The target was a Nudix hydrolase domain-containing protein.

Target sequence: MAAPNGSRCFTWNSPGHISPMTVRPVVKRTARAVLLDGDDLILIKRTKPGVDPYWVTPGGGVEPEDETVVDALHREVHEELGAKIVDVVPCFVDTVEHIGEDGGATGVKVQHFFVCRLESMDIGLRHGPEIEEPCGEYEIVHVPFTRVGIASVHLVPLSLRHYLDGNIEGVRAMHAPDLG

Starting minibinder sequence: MIDDFLPIYNKDFTNEDLVEIAIDVFKELLPGKKFKIVDVEEFPETNSVLVRFKAGGKRVKITVARGSIEEQ

Folding the sequences together gives this model.
């Protein structure tokens, strides 16, 4: 790889490589919300014994009963926050090596991130493993959706933190009226 | 197992592979929609590409990154 000093932009004329699913099979998919509530980003703070706190986006694994990744997103946000979301727009995809355990398939985990707005939240409707598991704390937090705010927490995954750090205004623009 | 030695970063993916992933994601989100790729922007410092799609009157852009295996 050359030592590039910045981004390159080019017109995609044709793929130089046809990548069927079999190059590295996708073995797991997740859907996660870059969830905006006004000027804040909603995150879940995790605190486990012996581990420094870290923050994650609401979301989780896509299940067979989900019709689409977006359906999984709505389900997970409702489970974890008791929340309804609107204006769902895809923004970021993270591709992570997934090492199979106990003979499970090795391949790619594709993490889908969507910018969306909070319509309502009723924490009394929350349920699922995060609420019922005793291995740590889950806390819904609001962090200013700014470079400083995002840098103030240990956001996971690191690739998402890098993406948001460089794209705050671009992400906000995804909900802006299309008038320029 | 051989899987124990996979790199933290998904270095086997080319930028073309990331674009193909973006295409697959787009097709999943908007099935059956006719589209074209307007351009692709590479970001070596973050191991990612930005793919800009146009479908009908809508513009969609998806950034795809080579992430690491970050447990959890």

All structures and binding changes described here were predicted by computation, not observed in an experiment.

The first mutant carried G67F. The binder's G67 lay in a loop, where its backbone formed hydrogen bonds with target D94 and T95. With phenylalanine swapped in, the design was predicted to be a far weaker binder than the starting sequence. The mutant could not be placed reliably on the target, so its contacts were unknown. Glycine allows a close approach between backbones, and an aromatic ring probably could not be accommodated there.

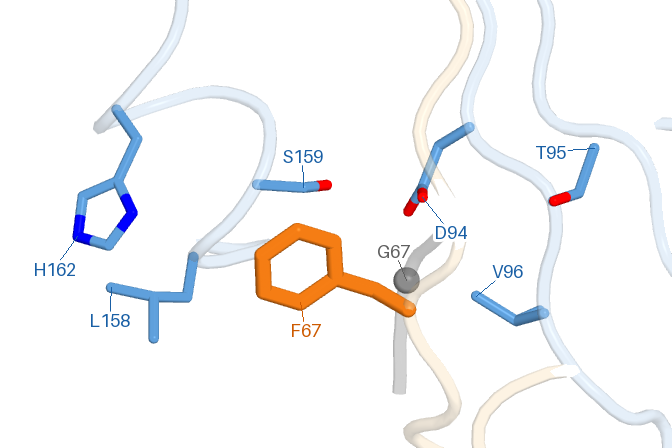
G67F near target D94, T95 and V96, with the old side chain in gray, the new one in orange and target residues in blue. The close-ups each come from a single predicted structure, whose polar contacts are dashed; the text follows the consensus of the predictions, so the two can differ.

E28D shortened an acidic side chain in the binder's first helix, one that formed a salt bridge with target R29 and rested against V69. The substitution did not appreciably move predicted binding. In a shifted pose, aspartate kept the salt bridge and hydrogen-bonded to the backbone of V69, while binder D12 paired with target R24. Either acid apparently served, and the starting design remained the current lead.

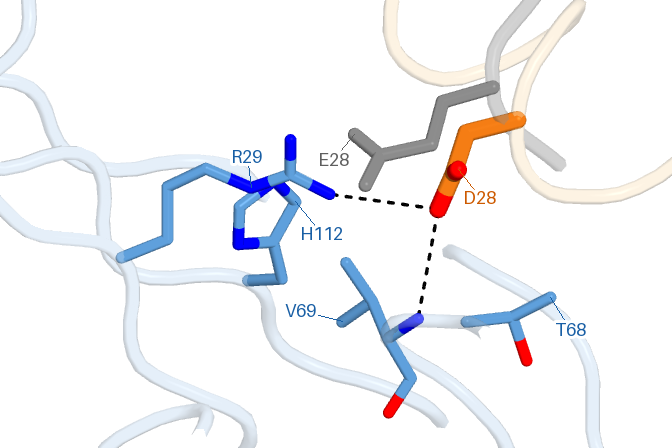
E28D beside target R29 and V69.

E71D made the same shortening in a loop near the binder's C terminus, where the glutamate had no consistent contact with the target. The mutant's predicted affinity rose above that of the current lead. Aspartate lay against target P157 and L158 and formed a hydrogen bond to the L158 backbone. Holding the carboxylate closer to the main chain may have helped this end of the binder settle. E71D was carried forward.

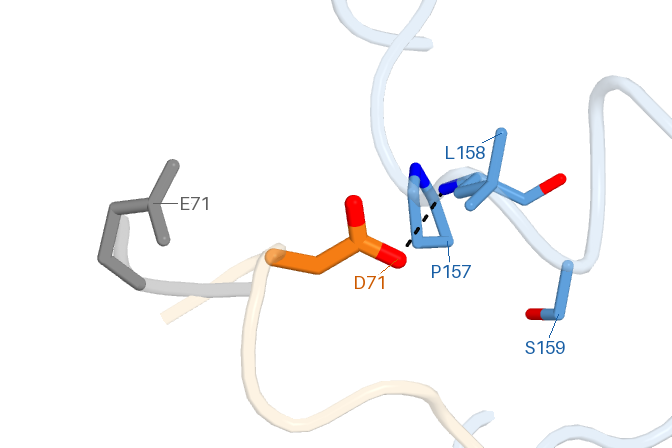
E71D near target P157, L158 and S159, with the previous binder superimposed on the new pose.

P44R replaced a binder loop proline that only grazed target G6 and S7. It made computed binding essentially no different. The arginine found no lasting partner, although binder I62 came to rest on target P90. This peripheral position seemed to contribute little with either residue, and the substitution was not kept.

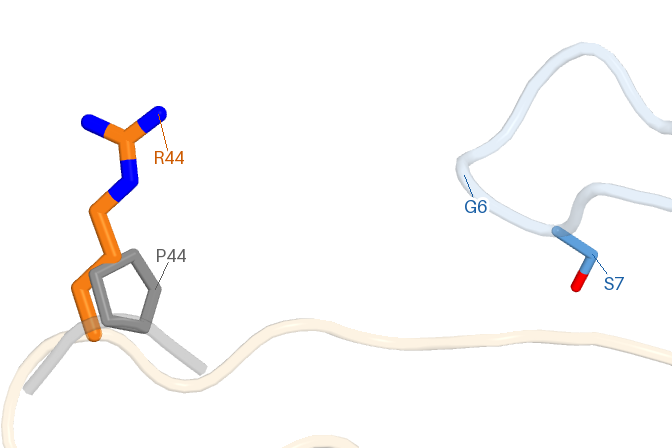
P44R near target G6 and S7.

F13K put a charged chain in place of a binder loop phenylalanine that packed against target T95 and V108. Predicted binding went down relative to the current lead. Lysine still reached V108 but lost T95, and the pose shifted, with binder I62 again meeting target P90. A flexible, charged residue was probably a poor replacement for a broad ring on this largely nonpolar patch.

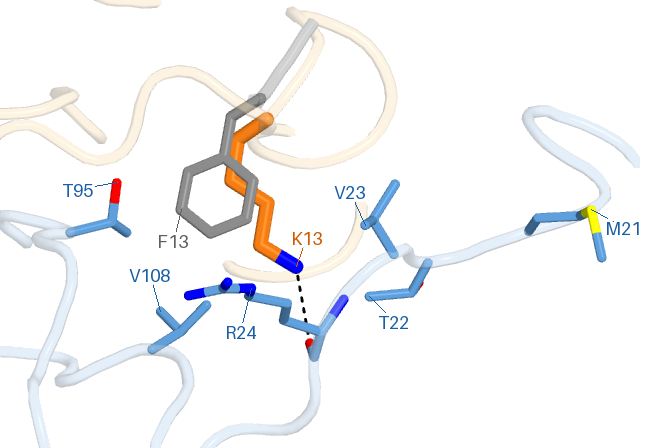
F13K among target R24, T95 and V108.

T63V exchanged a hydroxyl for a methyl group in the binder's third strand. The threonine made backbone hydrogen bonds with target C91 and V93 and lay against F92 and Y163. Modelled binding by this mutant trailed that of the current lead. Valine preserved all of these contacts, while binder K61 lost target M174 and binder I62 gained target P90. The contacts offered no clear explanation, though the hydroxyl may have suited the partly polar surroundings of the target's tyrosine.

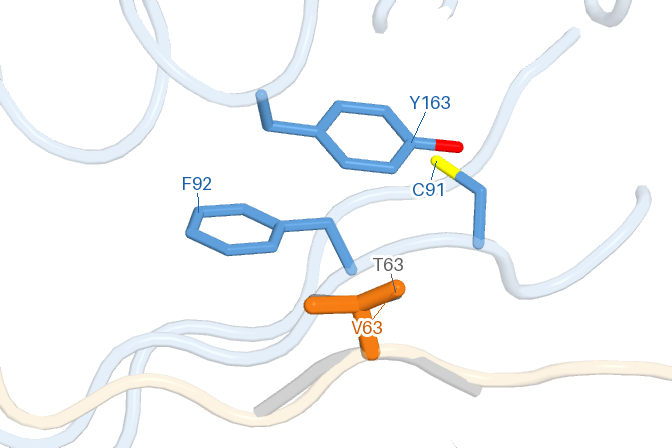
T63V beside target C91, F92 and Y163.

E42K reversed a charge in the binder's first strand. The glutamate was joined to target R8 by both a salt bridge and a backbone hydrogen bond, and it also touched target F10. With lysine in its place, the design ended up a weaker binder in the prediction. The new residue had no stable contact, the pose moved, and binder E16, V19 and I37 all came away from target W12. Repulsion from the arginine plausibly loosened the hold on this whole stretch of the target.

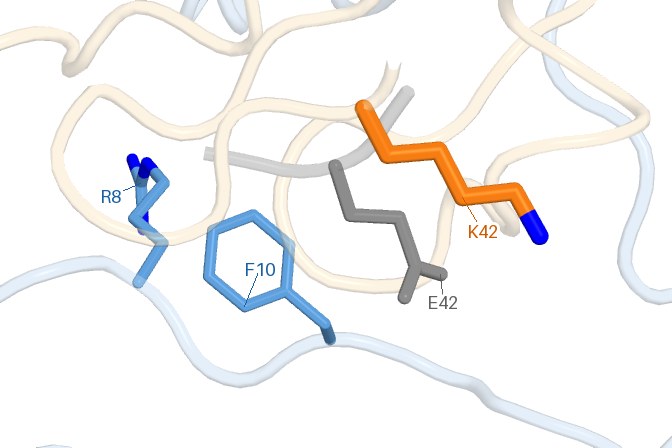
E42K near target R8 and F10.

E28Y returned to the binder glutamate that paired with target R29 and touched V69. This substitution impaired predicted binding. Tyrosine lay against both residues but could not form the salt bridge, and binder D24 paired with R29 instead. Binder K61 also lost target M174, and binder T63 lost its backbone bond to target C91. Since aspartate had been tolerated, position 28 appeared to favor a negative charge over aromatic bulk.

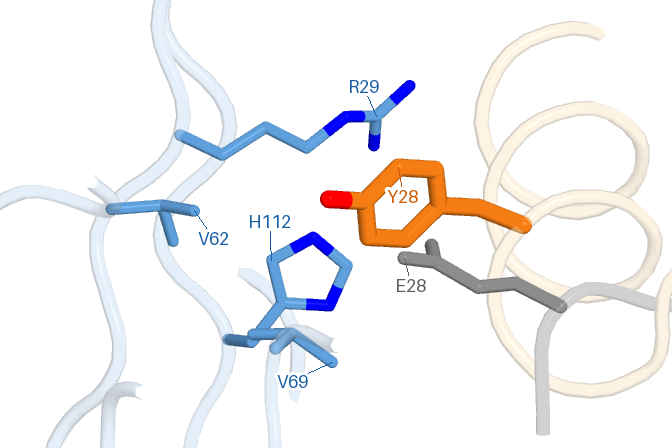
E28Y among target R29, V69 and H112.

D17E lengthened an acidic residue in the binder's first helix that had no persistent partner on the target. Affinity was predicted to climb above that of the current lead. Glutamate formed a salt bridge with target R24, presumably because the extra methylene brought it within reach. Binder F13 also settled against that arginine, and binder D24 and E28 made new contacts with target R29. The M174 and C91 contacts lost with E28Y were lost here too, suggesting that neither was essential. The current lead became E71D/D17E.

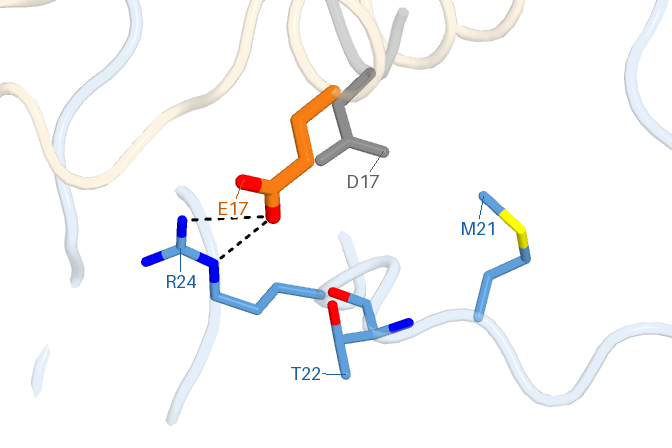
D17E near target M21, T22 and R24.

G67M placed a flexible side chain on the binder glycine whose backbone bonded to target D94 and T95. It made predicted binding much weaker. Methionine packed against D94 and V96 and kept the bond to T95, but the hydrogen bond to D94 disappeared. Elsewhere, binder I23 gained target P15 and binder P7 lost target L158. Taken with G67F, the result suggested that this loop depended on glycine's small size or backbone freedom, for which added packing could not compensate.

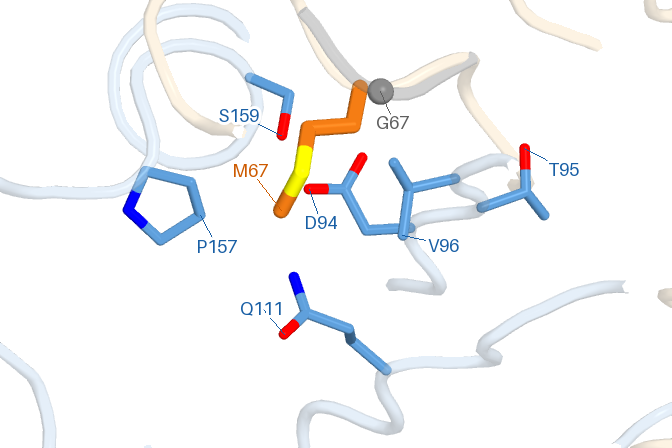
G67M beside target D94, T95 and V96.

D24Y removed the acid in the binder's first helix that now formed a second salt bridge with target R29. Computed binding stayed flat against the current lead. Tyrosine lay on target V26 and R29. Binder E28 traded its packing on R29 and V69 for a hydrogen bond to target H112, and binder P7 left target L158. Gains and losses may have roughly cancelled, and the aspartate was retained.

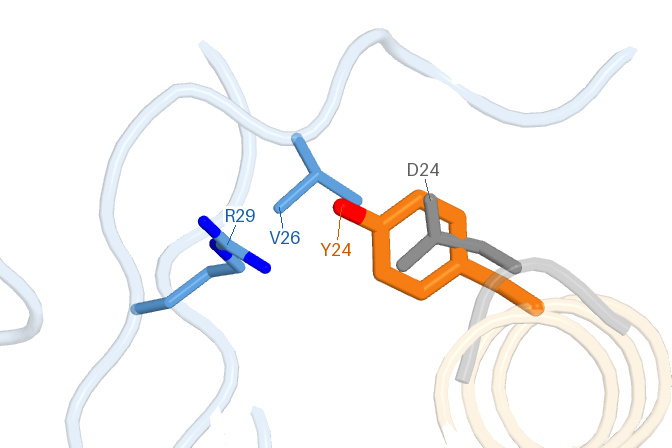
D24Y next to target V26 and R29.

L29F enlarged a hydrophobic residue in the binder's first helix, where leucine packed against target P90 and F114. Predicted binding by this mutant surpassed that of the current lead. In a shifted pose, the ring no longer touched F114 but spread across target V88, V89 and P90, a nonpolar surface that probably suited the broader side chain. Binder E20 gained target P20, binder K61 regained target M174, and binder E28 hydrogen-bonded to the target's V69 backbone, although some contacts with target R29 and L158 were lost. The current lead became E71D/D17E/L29F.

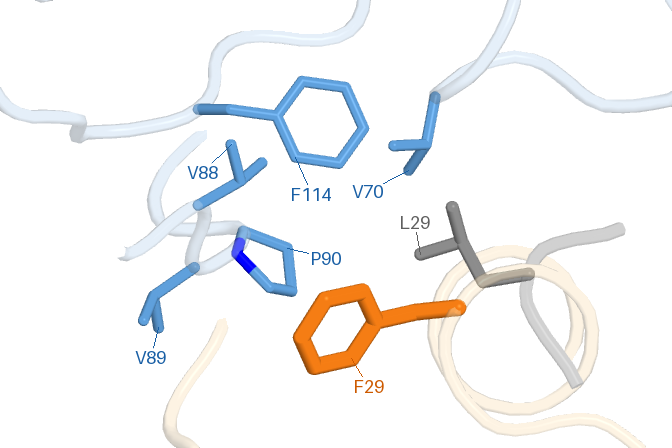
L29F among target V88, V89, P90 and F114.

I62M altered a residue in the binder's third strand that also rested on target P90. With methionine swapped in, the design was expected to be a far weaker binder. The P90 contact survived, but the pose shifted and binder E20 left target P20. These changes hardly accounted for so large a drop. Isoleucine is β-branched and favors strands, so it may have supported the strand's pairing with the target better than the more flexible methionine.

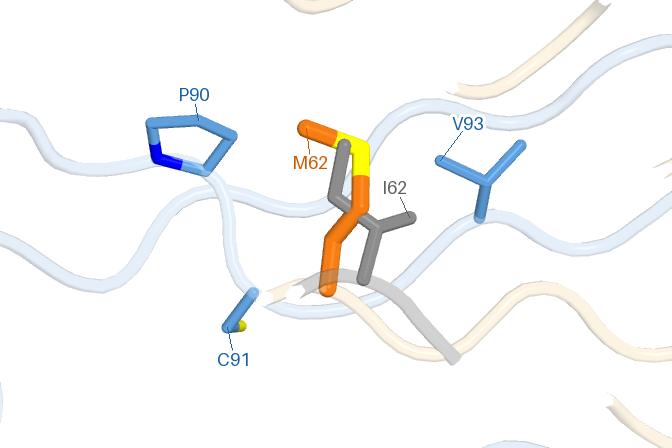
I62M beside target P90, C91 and V93.

N15D added a negative charge to the binder's first helix, at an asparagine that did not engage the target. The substitution left predicted binding about where it was. Aspartate likewise found no partner. Elsewhere, binder P7 and Y9 gained target L158 and H162, respectively, while binder E20 and F29 lost target P20 and V88. The site probably lay too far from the target for its charge to matter, and the current lead was unchanged.

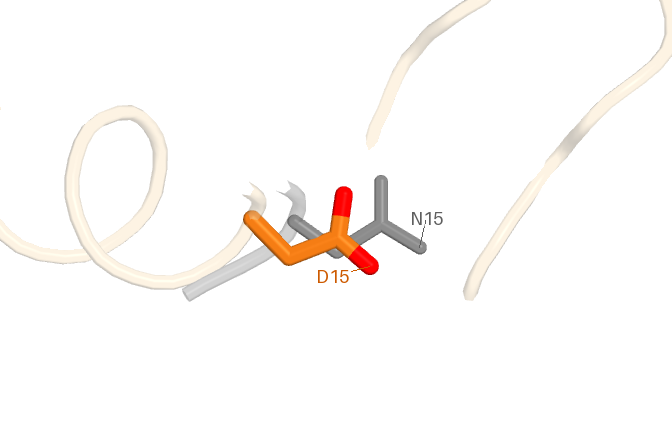
N15D, with no target residue close enough to be drawn.

A65N introduced a larger, polar residue into the binder's third strand. The alanine touched target F92, and its backbone hydrogen-bonded to V93 and T95. The mutant's predicted affinity sank below that of the current lead. Asparagine kept those contacts and added a hydrogen bond to target D94, but the pose shifted, and binder E20, I37 and V40 lost target P20, W12 and F10, respectively. Making room for the amide apparently cost more than the new bond returned.

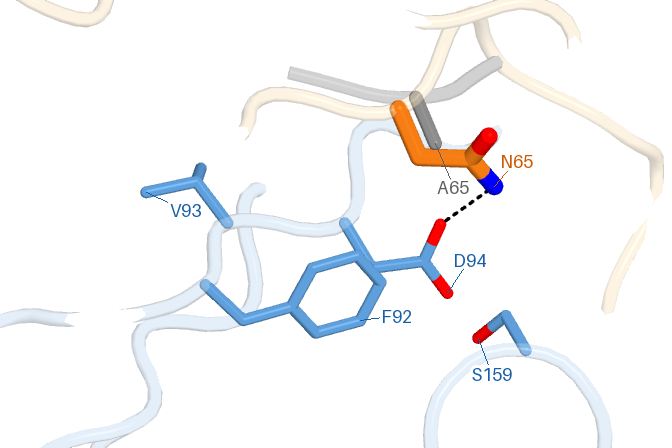
A65N beside target F92, V93 and D94.

E20A trimmed a glutamate in the binder's first helix that lay against target P20. It made no appreciable difference to modelled binding. Alanine had no regular contact with the target, and the pose shifted. The contact with the proline therefore seemed dispensable, and its loss was unlikely to explain the declines with I62M and A65N. The substitution was not adopted.

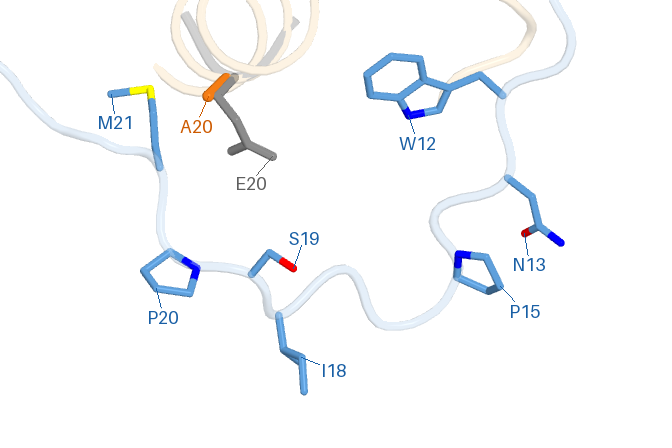
E20A near target W12, S19 and P20.

V60T put a polar residue of similar shape in the binder's third strand, where valine only brushed target P90. Predicted binding was level with that of the current lead. Threonine made the same marginal contact. Binder F29 gained target V70 and binder E41 gained target S7, while binder D12 and E20 lost target R24 and P20. The position was probably too lightly involved for its polarity to count, and valine stayed.

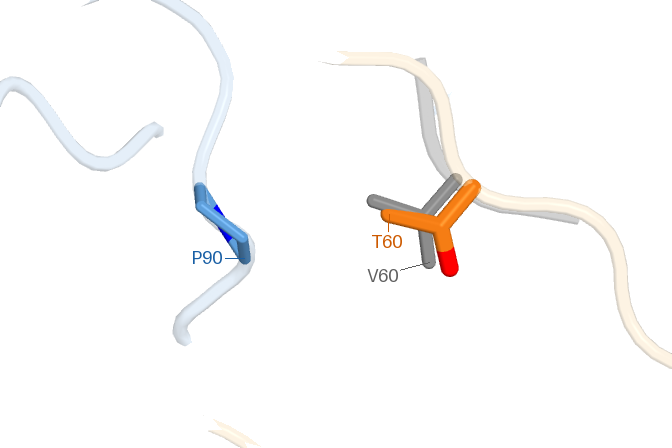
V60T near target P90.

V40S placed a small polar residue in the binder's first strand, where valine packed against target F10. Computed binding by this mutant resembled that of the current lead. Serine only skimmed F10, and in a shifted pose binder E20 moved from target P20 to W12, which binder E16 no longer touched. The valine's contact seemed minor, or was offset by the rearrangement. V40S was not carried forward.

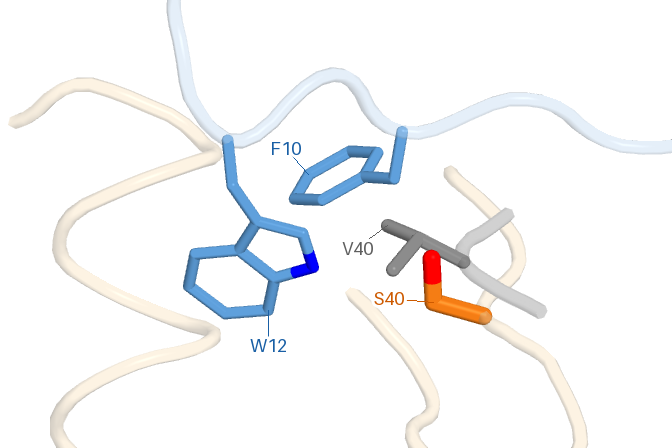
V40S near target F10 and W12.

The best design overall was E71D/D17E/L29F, which had a confidently modelled interface and was predicted to bind far better than the starting minibinder.

Final sequence: MIDDFLPIYNKDFTNEELVEIAIDVFKEFLPGKKFKIVDVEEFPETNSVLVRFKAGGKRVKITVARGSIEDQ

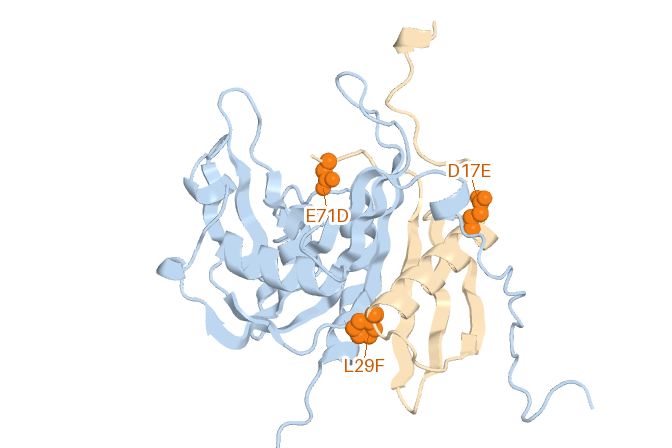
The final complex, with the target in pale blue, the binder in pale orange and the side chains that differ from the start as orange spheres.

Against this target, the predictions favored a binder strand paired backbone to backbone with the target strand from C91 to T95. That part of the binder tolerated little change, preferring isoleucine at 62, threonine at 63, the small alanine at 65 and glycine in the following loop at 67. Larger side chains at 65 and 67 lowered predicted binding even when they added contacts, as did the seemingly conservative I62M and T63V.

Around this core, the predictions favored aromatic rings on nonpolar surfaces, with binder F13 over target T95 and V108, and binder F29 over target V88 to P90. They also favored acids opposite the target's basic residues: a glutamate at binder 17 long enough to reach target R24, either acid at binder 28 for target R29, and aspartate at binder 71, which in the final model paired with target K109. The changes to avoid were lysine at binder 13, tyrosine at 28 and lysine at 42, although the salt bridge from E42 to target R8 did not persist in the final model. Binder positions 15, 20, 24, 40, 44 and 60 each accepted the one substitution tried with little predicted effect.